Sequence changes in a minibinder against RuvC

The target is the crossover junction endodeoxyribonuclease RuvC from Pelodictyon phaeoclathratiforme.

Target sequence: MVVLGVDPGSRLTGYGVIRQEGTFFTVLSCGVIRLHPRSSHAERIGQIYRELEAVITDYAPECVALETVFLSRNVQSALKLGQVRGAVIALAMNRNLLLHEYAPREVKSAVTGKGAASKEQVAFMVARMLALNPVPEPFDVTDALGIALCDLLRGGSREPFKSAGQSRKGGMSWSQFVGASPDMVIRLFQK

Starting binder sequence: QDSDYPFRFTLESLIEMLEDAREFLITRARRDNGDDDDALEAAEANFRHLAKHYFRLYLRINQ

In silico complex, binder last:
């Protein structure tokens, strides 16, 4: 399963391509699309489209994963971001790719187990989970990888949410966790 | 950028990843709060949530 994660932005657009093969996770490519300072907004959209299209051609992802938009800032910035997102969606549809969208809390929860994790913690866990050393910069890269990883971890079974989500909501107690994983507890907590 | 090696989600790699994560969380708590006992306890609780989360993922991925 190959997923392209995209963190769209009007100045920087992060992308990350992750392949999962059973228990193996491989970063095939990641980076940022840096826009020329004097490019028009239309030219920036075109560059983002072309560069992501090249990534799709090179790595043949099956799905594009995006983070949902929050309109908590000024209207002009929200509209420009929506136009960038629209271009990415159109590209995915033109290439007959699956498209999945995740709220920021969903991405953080998938990576850390907590919807309110800091960007530092998300970036650290993404890098460790994907065997990236040093931690990639800027945060746009680890955000895009986190979006792709979220899709893989949530869609890894390709089943409706029932037992996993219910188990999280029903709460595995610390004592139940310790009893289920004694070797792990011994190694982690005997330091 | 790419990764040098695929990450294989095994119990051993999970333990190593979580050991690094615990050190990261404790170091950050000390950076931000010094040796405040409440902050260190909160970092440990954060680590327990993280460890439980990744153990559930390990079980699902390795079934």

All structures and binding outcomes here come from computational assessment of predicted interfaces, and none is measured.

1. Ala21→Arg + Phe55→Asp + Arg56→Tyr. In the starting binder, Ala21 rests on target Met125, Phe55 lies against target Phe177, Ala180, Ser181 and Met184, and Arg56 grazes target Arg168 and Met172. Predicted binding is far weaker, so the starting binder remains the parent sequence. The mutant cannot be placed reliably on RuvC. Charges at two largely nonpolar sites are a plausible cause, though no change is tested alone.

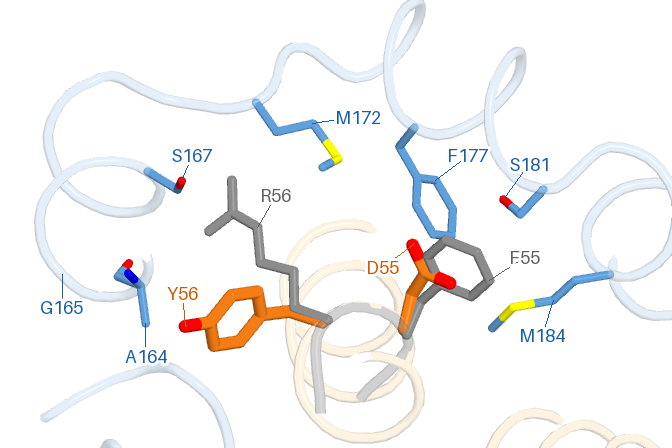
Phe55→Asp + Arg56→Tyr overlaid on the parent pose near target Met172, Phe177 and Met184, with old side chains gray, new ones orange and target residues blue. Each close-up shows one of several predicted models, with close polar atoms joined by dashes; the discussion ignores those that don't recur across predictions.

2. Phe24→Trp. Binder Phe24, in the first helix, contacts target Glu120, Gln121 and Phe124. Predicted affinity hardly moves, and the change is not kept. Tryptophan covers the same residues, while binder Leu25, Arg28 and Arg31 lose contacts, possibly offsetting any benefit of the larger ring.

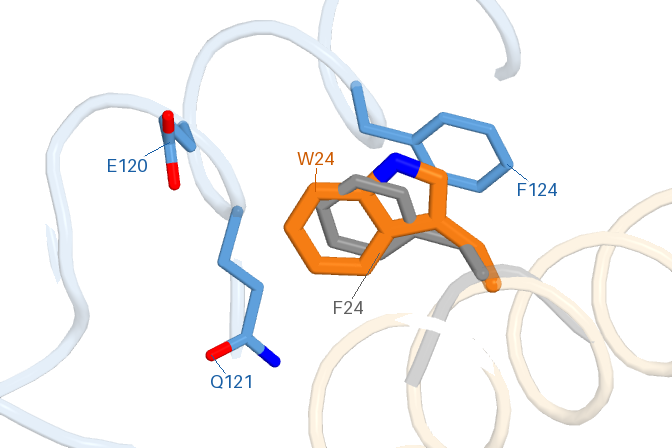
Phe24→Trp beside target Glu120, Gln121 and Phe124.

3. Leu18→Ala + Tyr54→Phe + Leu57→Tyr. Leu18 touches target Met184 and Leu188, and Leu57 meets target Leu153. Tyr54 lies against target Val111 and Met125 and hydrogen-bonds to the Val111 backbone. The mutant ranks far lower and is discarded. No dependable binding arrangement emerges. Lost leucine packing, the missing hydroxyl at position 54 and crowding at 57 could each contribute.

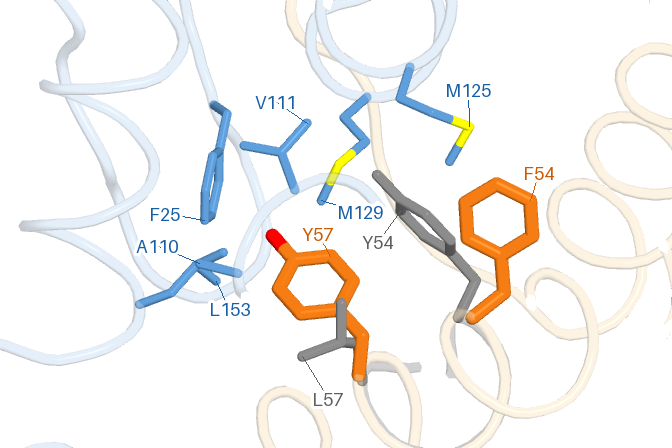
Tyr54→Phe + Leu57→Tyr with target Val111, Met125 and Leu153.

4. Tyr5→Gly + Pro6→Gln + Phe24→Trp. Loop residue Tyr5 brushes target Ala131, strand residue Pro6 touches target Phe24, and the binder's own Phe24 meets target Glu120, Gln121 and Phe124. The modelled interface improves, and this mutant becomes the parent sequence. Gly5 forms backbone hydrogen bonds with target Val27 and Ala131, Gln6 adds target Thr26, and binder residues 1 to 3 lose contacts. Trp24 retains the old partners and is neutral alone, so the gain probably comes from better backbone pairing around positions 5 and 6.

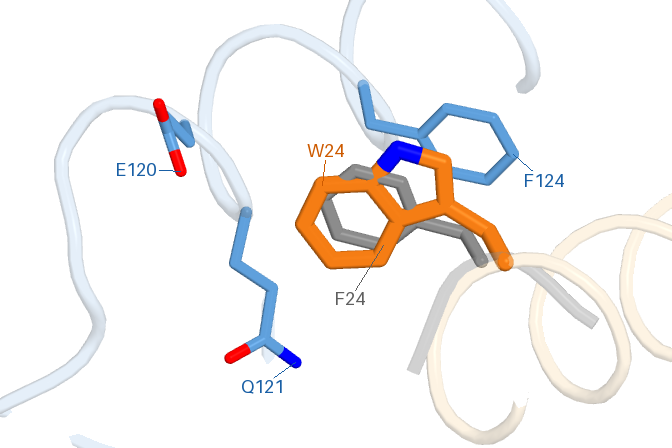
Phe24→Trp in the triple mutant, with target Glu120, Gln121 and Phe124.

5. Glu23→Asp. Glu23, in the first helix, has no persistent partner on RuvC. The change is computed to be neutral, leaving the parent sequence in place. Aspartate also finds no partner, which suggests that the length of this acid matters little.

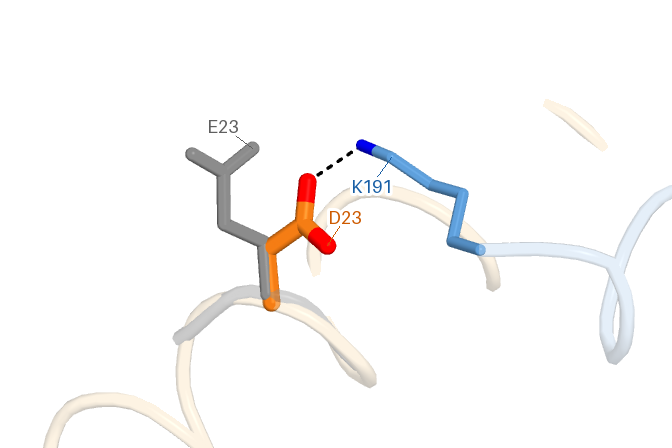
Glu23→Asp with target Lys191.

6. Gln1→Asp. In the current parent sequence, the terminal Gln1 makes no lasting target contact. Predicted binding is much the same, and the change is dropped. Asp1 is equally unengaged, and binder Gln6 loses contact with target Phe24 at no evident cost.

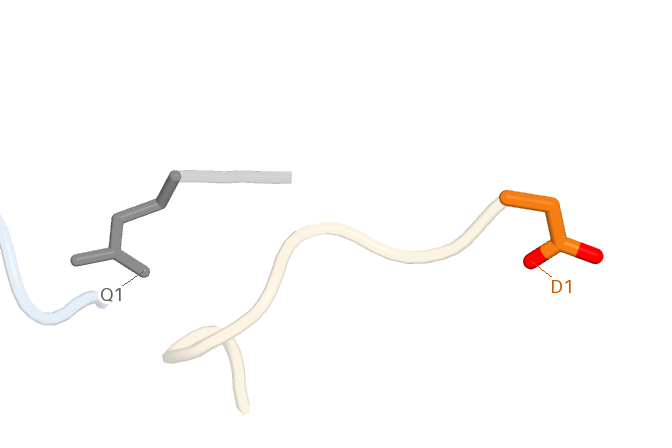
Gln1→Asp, with the parent binder overlaid on the mutant pose and no target residue near enough to draw.

7. Asp4→Pro. Loop residue Asp4 skims target Ala131, Leu132 and Asn133. The mutant ranks about level with the parent sequence, which stays. Pro4 only brushes target Ala131, and binder Arg60 gains contact with target Phe161. This loosely engaged loop seems to tolerate a stiffer backbone.

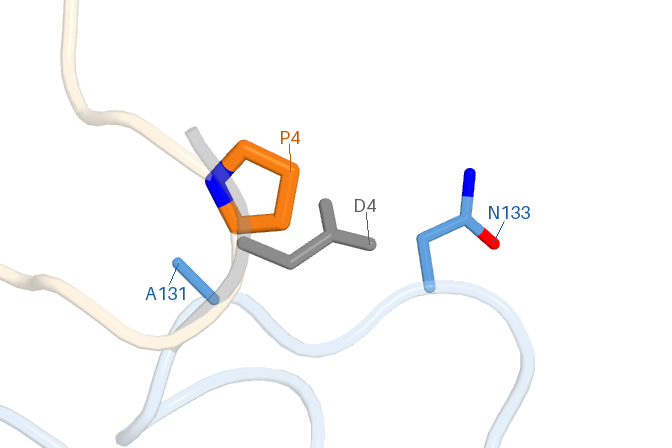
Asp4→Pro near target Ala131 and Asn133.

8. Leu14→Phe. Leu14, in the first helix, sits against target Met184. Predicted affinity falls, so leucine stays. The ring meets target Phe177 instead. Some contacts form elsewhere, but binder Phe9, Ile15 and Arg48 lose target Met129, Arg187 and Trp174, respectively. The extra bulk probably forces a less suitable packing arrangement.

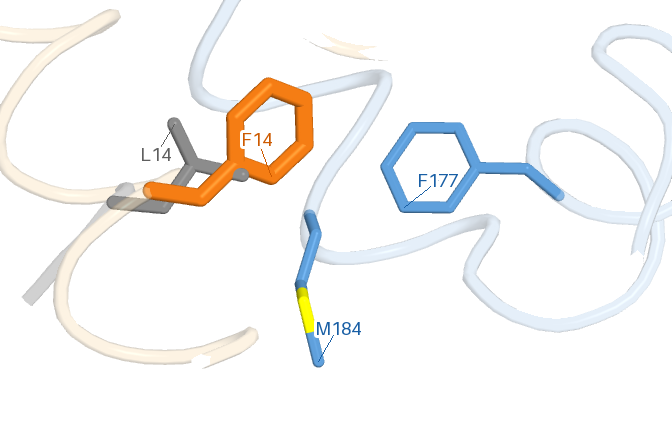
Leu14→Phe with target Phe177 and Met184.

9. Gln6→Met. Gln6 lies against Phe24 and Thr26 on the target strand. The modelled interface neither improves nor deteriorates appreciably, and glutamine is retained. Methionine makes only glancing contacts with target residues 24 to 26, Leu130 and Ala131, suggesting that side-chain packing here contributes little.

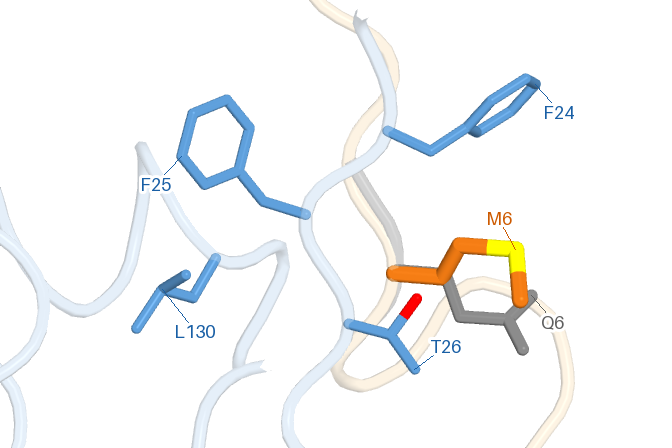
Gln6→Met alongside target Phe24, Phe25, Thr26 and Leu130.

10. Met17→Ile + Glu19→Val + His53→Val. Met17 contacts target Met125, Arg128 and Met129, while Glu19 forms a salt bridge with target Arg187 and touches Leu188. His53 hydrogen-bonds to the backbone of target Ser109 and Ala110 and lies against Ala110, Thr112 and Gly113. The combination is computed to be strongly unfavorable and is rejected. Ile17 misses target Met125, Val19 cannot form the salt bridge, and Val53 keeps only target Gly113. These short, branched side chains probably lack the necessary reach or polar groups, but their separate effects are unknown.

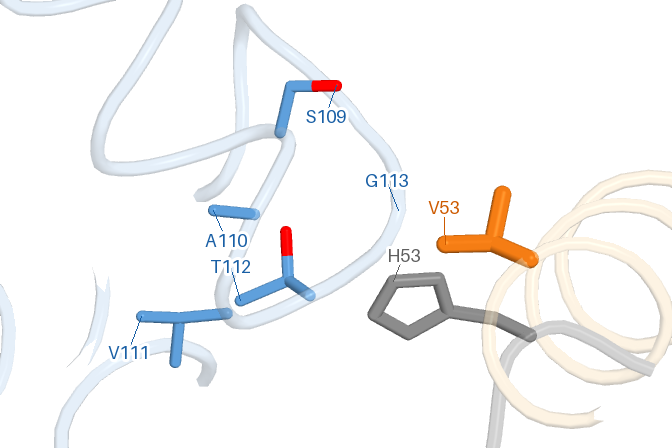
His53→Val beside target residues Ser109 to Gly113.

11. Asp4→Ile. Asp4 has only marginal contact with target Ala131, Leu132 and Asn133. Predicted affinity is essentially unchanged, and the parent sequence stands. Ile4 forms a backbone hydrogen bond with target Val27 and touches Val27 and Ser29. Binder Leu14, Ile15 and Leu18 each lose a contact, which may cancel that gain.

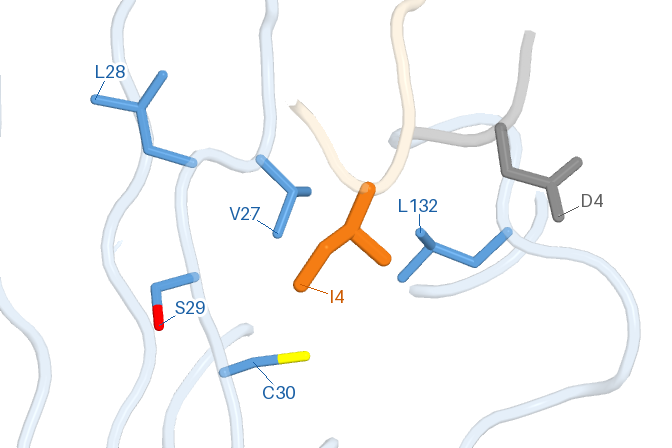
Asp4→Ile near target Val27, Leu28 and Ser29, with the parent binder overlaid on the mutant pose.

12. Asp4→Pro + Glu19→Arg + Arg28→Glu. Asp4 grazes the target loop around Ala131, while Glu19 and Arg28 form salt bridges with target Arg187 and Glu120, respectively. The mutant ranks about the same and is not adopted. Both bridges disappear, but Arg19 hydrogen-bonds to the backbone of target Arg187 and Gln190. Either the new bonds compensate or the bridges contribute little.

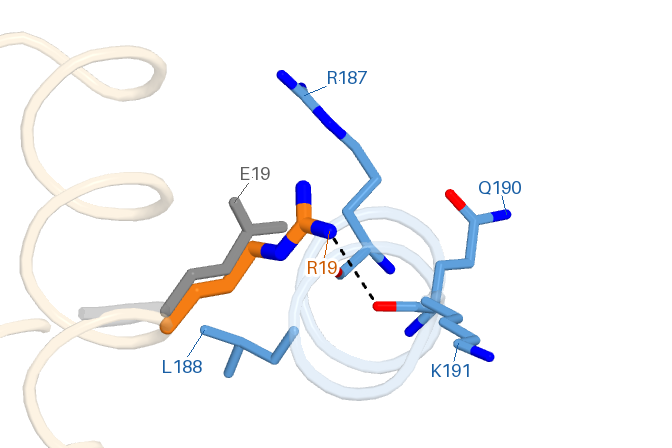
Glu19→Arg with target Arg187, Leu188, Gln190 and Lys191.

13. Phe55→Ile. Phe55, in the second helix, contacts target Met172, Phe177, Ala180, Ser181 and Met184. Predicted binding is stronger, and Ile55 enters the parent sequence. It settles against target Trp174 and Phe177. Binder Phe9, Ala51 and Leu59 gain target Phe25, Phe189 and Met172, respectively, although some other contacts lapse. A smaller side chain that is still nonpolar may let the helix seat better on this aromatic surface.

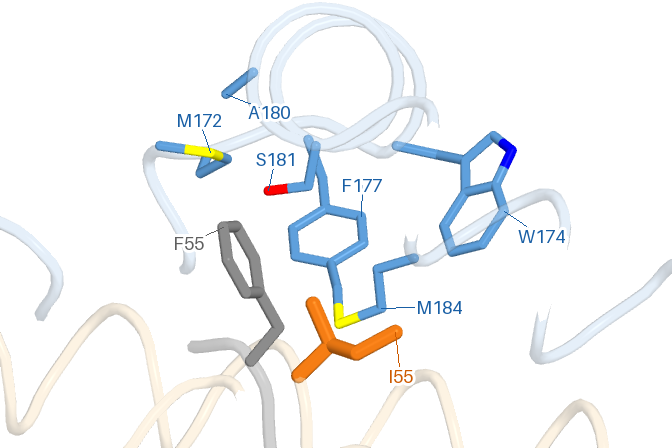
Phe55→Ile among target Met172, Trp174, Phe177 and Met184.

14. Leu59→Arg. Leu59, late in the second helix, touches target Met172 and Phe177. The computed effect is negligible, so leucine remains. Arg59 keeps the Met172 contact, while binder Ala51 and Ile55 lose target Phe189 and Trp174, respectively. Arginine's aliphatic stem may partly stand in for leucine.

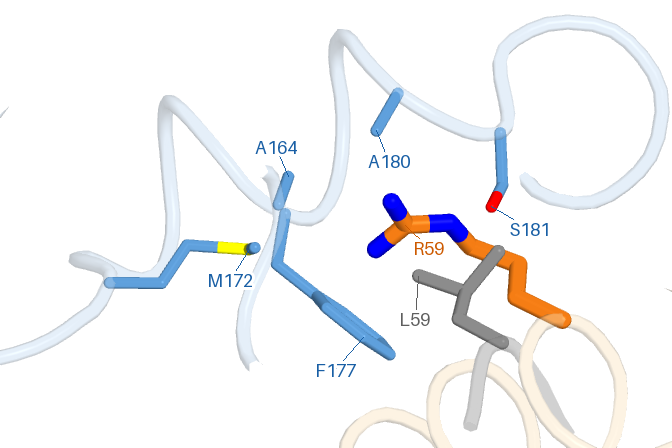
Leu59→Arg near target Met172 and Phe177.

15. Ile55→Leu + Ile61→Ser + Asn62→Ser. Ile55 contacts target Trp174 and Phe177, Ile61 rests on target Thr23 and Phe25, and Asn62 just reaches that threonine. The modelled interface deteriorates, and none of the changes is kept. Leu55 retains both aromatic partners, but neither serine holds a target contact. Losing the nonpolar packing of Ile61 is a likely cause, although this mutant does not isolate it.

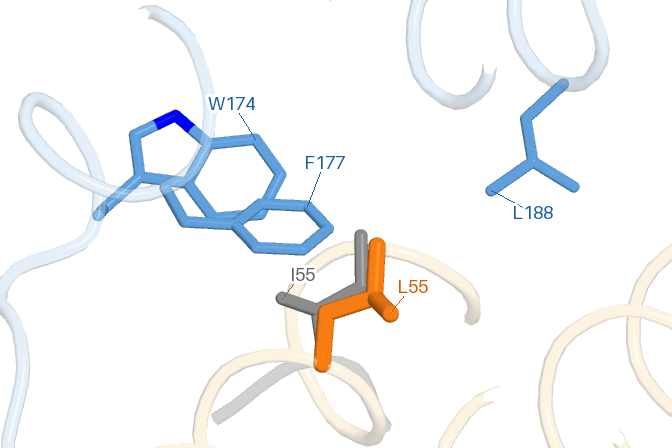
Ile55→Leu with target Trp174, Phe177 and Leu188.

16. Lys52→Ala. Lys52, in the second helix, leans on target Trp174. Predicted affinity holds steady, and the parent sequence is retained. Alanine loses that contact, which therefore appears dispensable. Elsewhere, binder Leu11 gains target Phe177 and binder Leu14 loses target Met184.

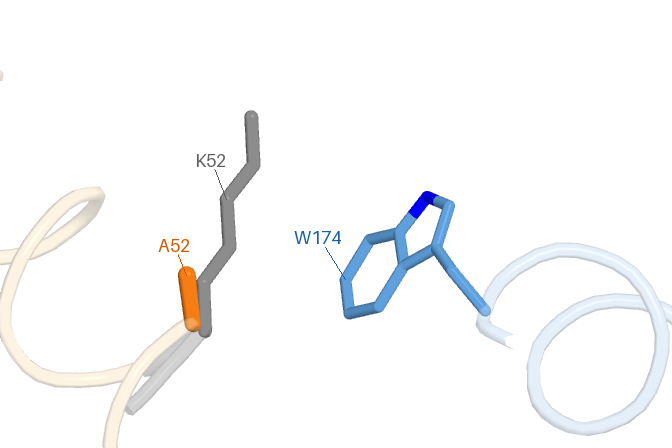
Lys52→Ala beside target Trp174.

17. Ile15→Met + Asp20→Gly + Leu59→Val. Ile15 touches target Met184 and Arg187, Asp20 meets target Arg128, and Leu59 contacts target Met172 and Phe177. This mutant ranks lower and is set aside. Met15 adds target Leu188, Val59 shifts to target Gly171 and Met172, and Gly20 scarcely reaches RuvC. Glycine removes an acid beside target Arg128 and may destabilize the first helix, though the other changes could share responsibility.

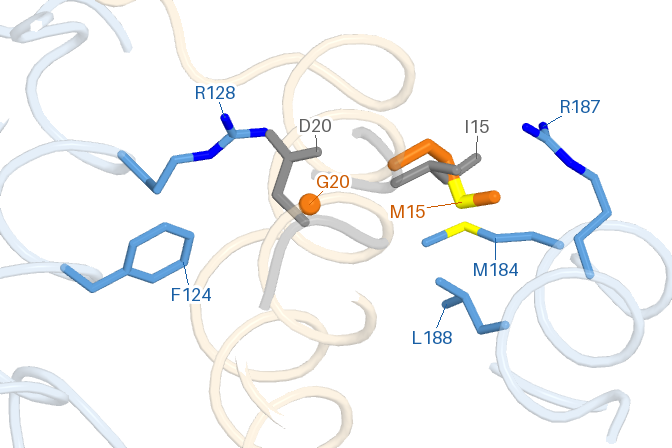
Ile15→Met + Asp20→Gly with target Phe124, Arg128, Met184, Arg187 and Leu188.

18. Leu11→Arg + Ile15→Glu + Glu19→Arg. Leu11 and Ile15 both touch target Met184, and Ile15 also meets target Arg187, the salt-bridge partner of binder Glu19. Predicted binding is about as strong as before, and the parent sequence stays. Arg11 and Glu15 keep the Met184 contacts and form salt bridges with target Asp183 and Arg187, respectively. These gains may be balanced by the lost Glu19 bridge and by repulsion between binder Arg11 and target Arg187.

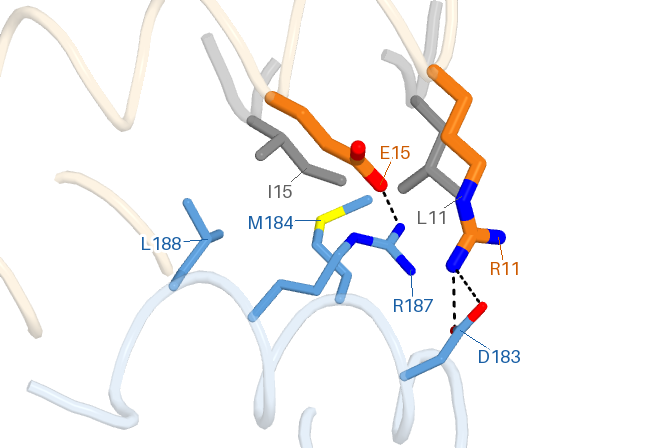
Leu11→Arg + Ile15→Glu near target Asp183, Met184, Arg187 and Leu188.

The best design overall is mutant 13, which carries Tyr5→Gly + Pro6→Gln + Phe24→Trp + Phe55→Ile. It ranks far higher than the starting binder, and its interface is predicted with confidence.

Final binder sequence: QDSDGQFRFTLESLIEMLEDAREWLITRARRDNGDDDDALEAAEANFRHLAKHYIRLYLRINQ

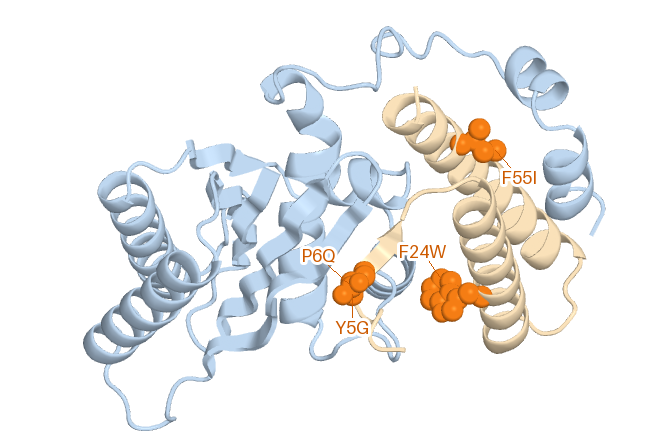
The final complex, with RuvC pale blue, the binder pale orange and side chains that differ from the start as orange spheres.

The predictions favor a binder whose backbone pairs with target Thr23, Phe25 and Val27, here through Phe9, Phe7 and Gly5, with both binder rings against target Met129. Glycine at 5 with glutamine at 6 appears to suit this pairing, and methionine serves about as well at 6. In the first helix, the favored design sets nonpolar Leu14, Ile15 and Leu18 against the target surface around Met184 and Leu188, Met17 and a small Ala21 against target Met125, Asp20 beside target Arg128, and an aromatic residue at 24 against target Phe124. In the second, His53 and Tyr54 supply hydrogen bonds to the target backbone at residues 109 to 111, and nonpolar Ile61 covers target Thr23 and Phe25.

The clearest predicted preferences, each from a single change, are for isoleucine over phenylalanine at binder position 55, facing target Trp174 and Phe177, and leucine over phenylalanine at 14. With less certainty, the combined changes argue against charge at 21 and 55, shortened side chains at 17, 18, 20 and 61, and loss of the polar groups at 53 and 54. Changes at binder positions 1, 4, 23 and 52, and rearranged peripheral salt bridges, leave predicted affinity about where it is.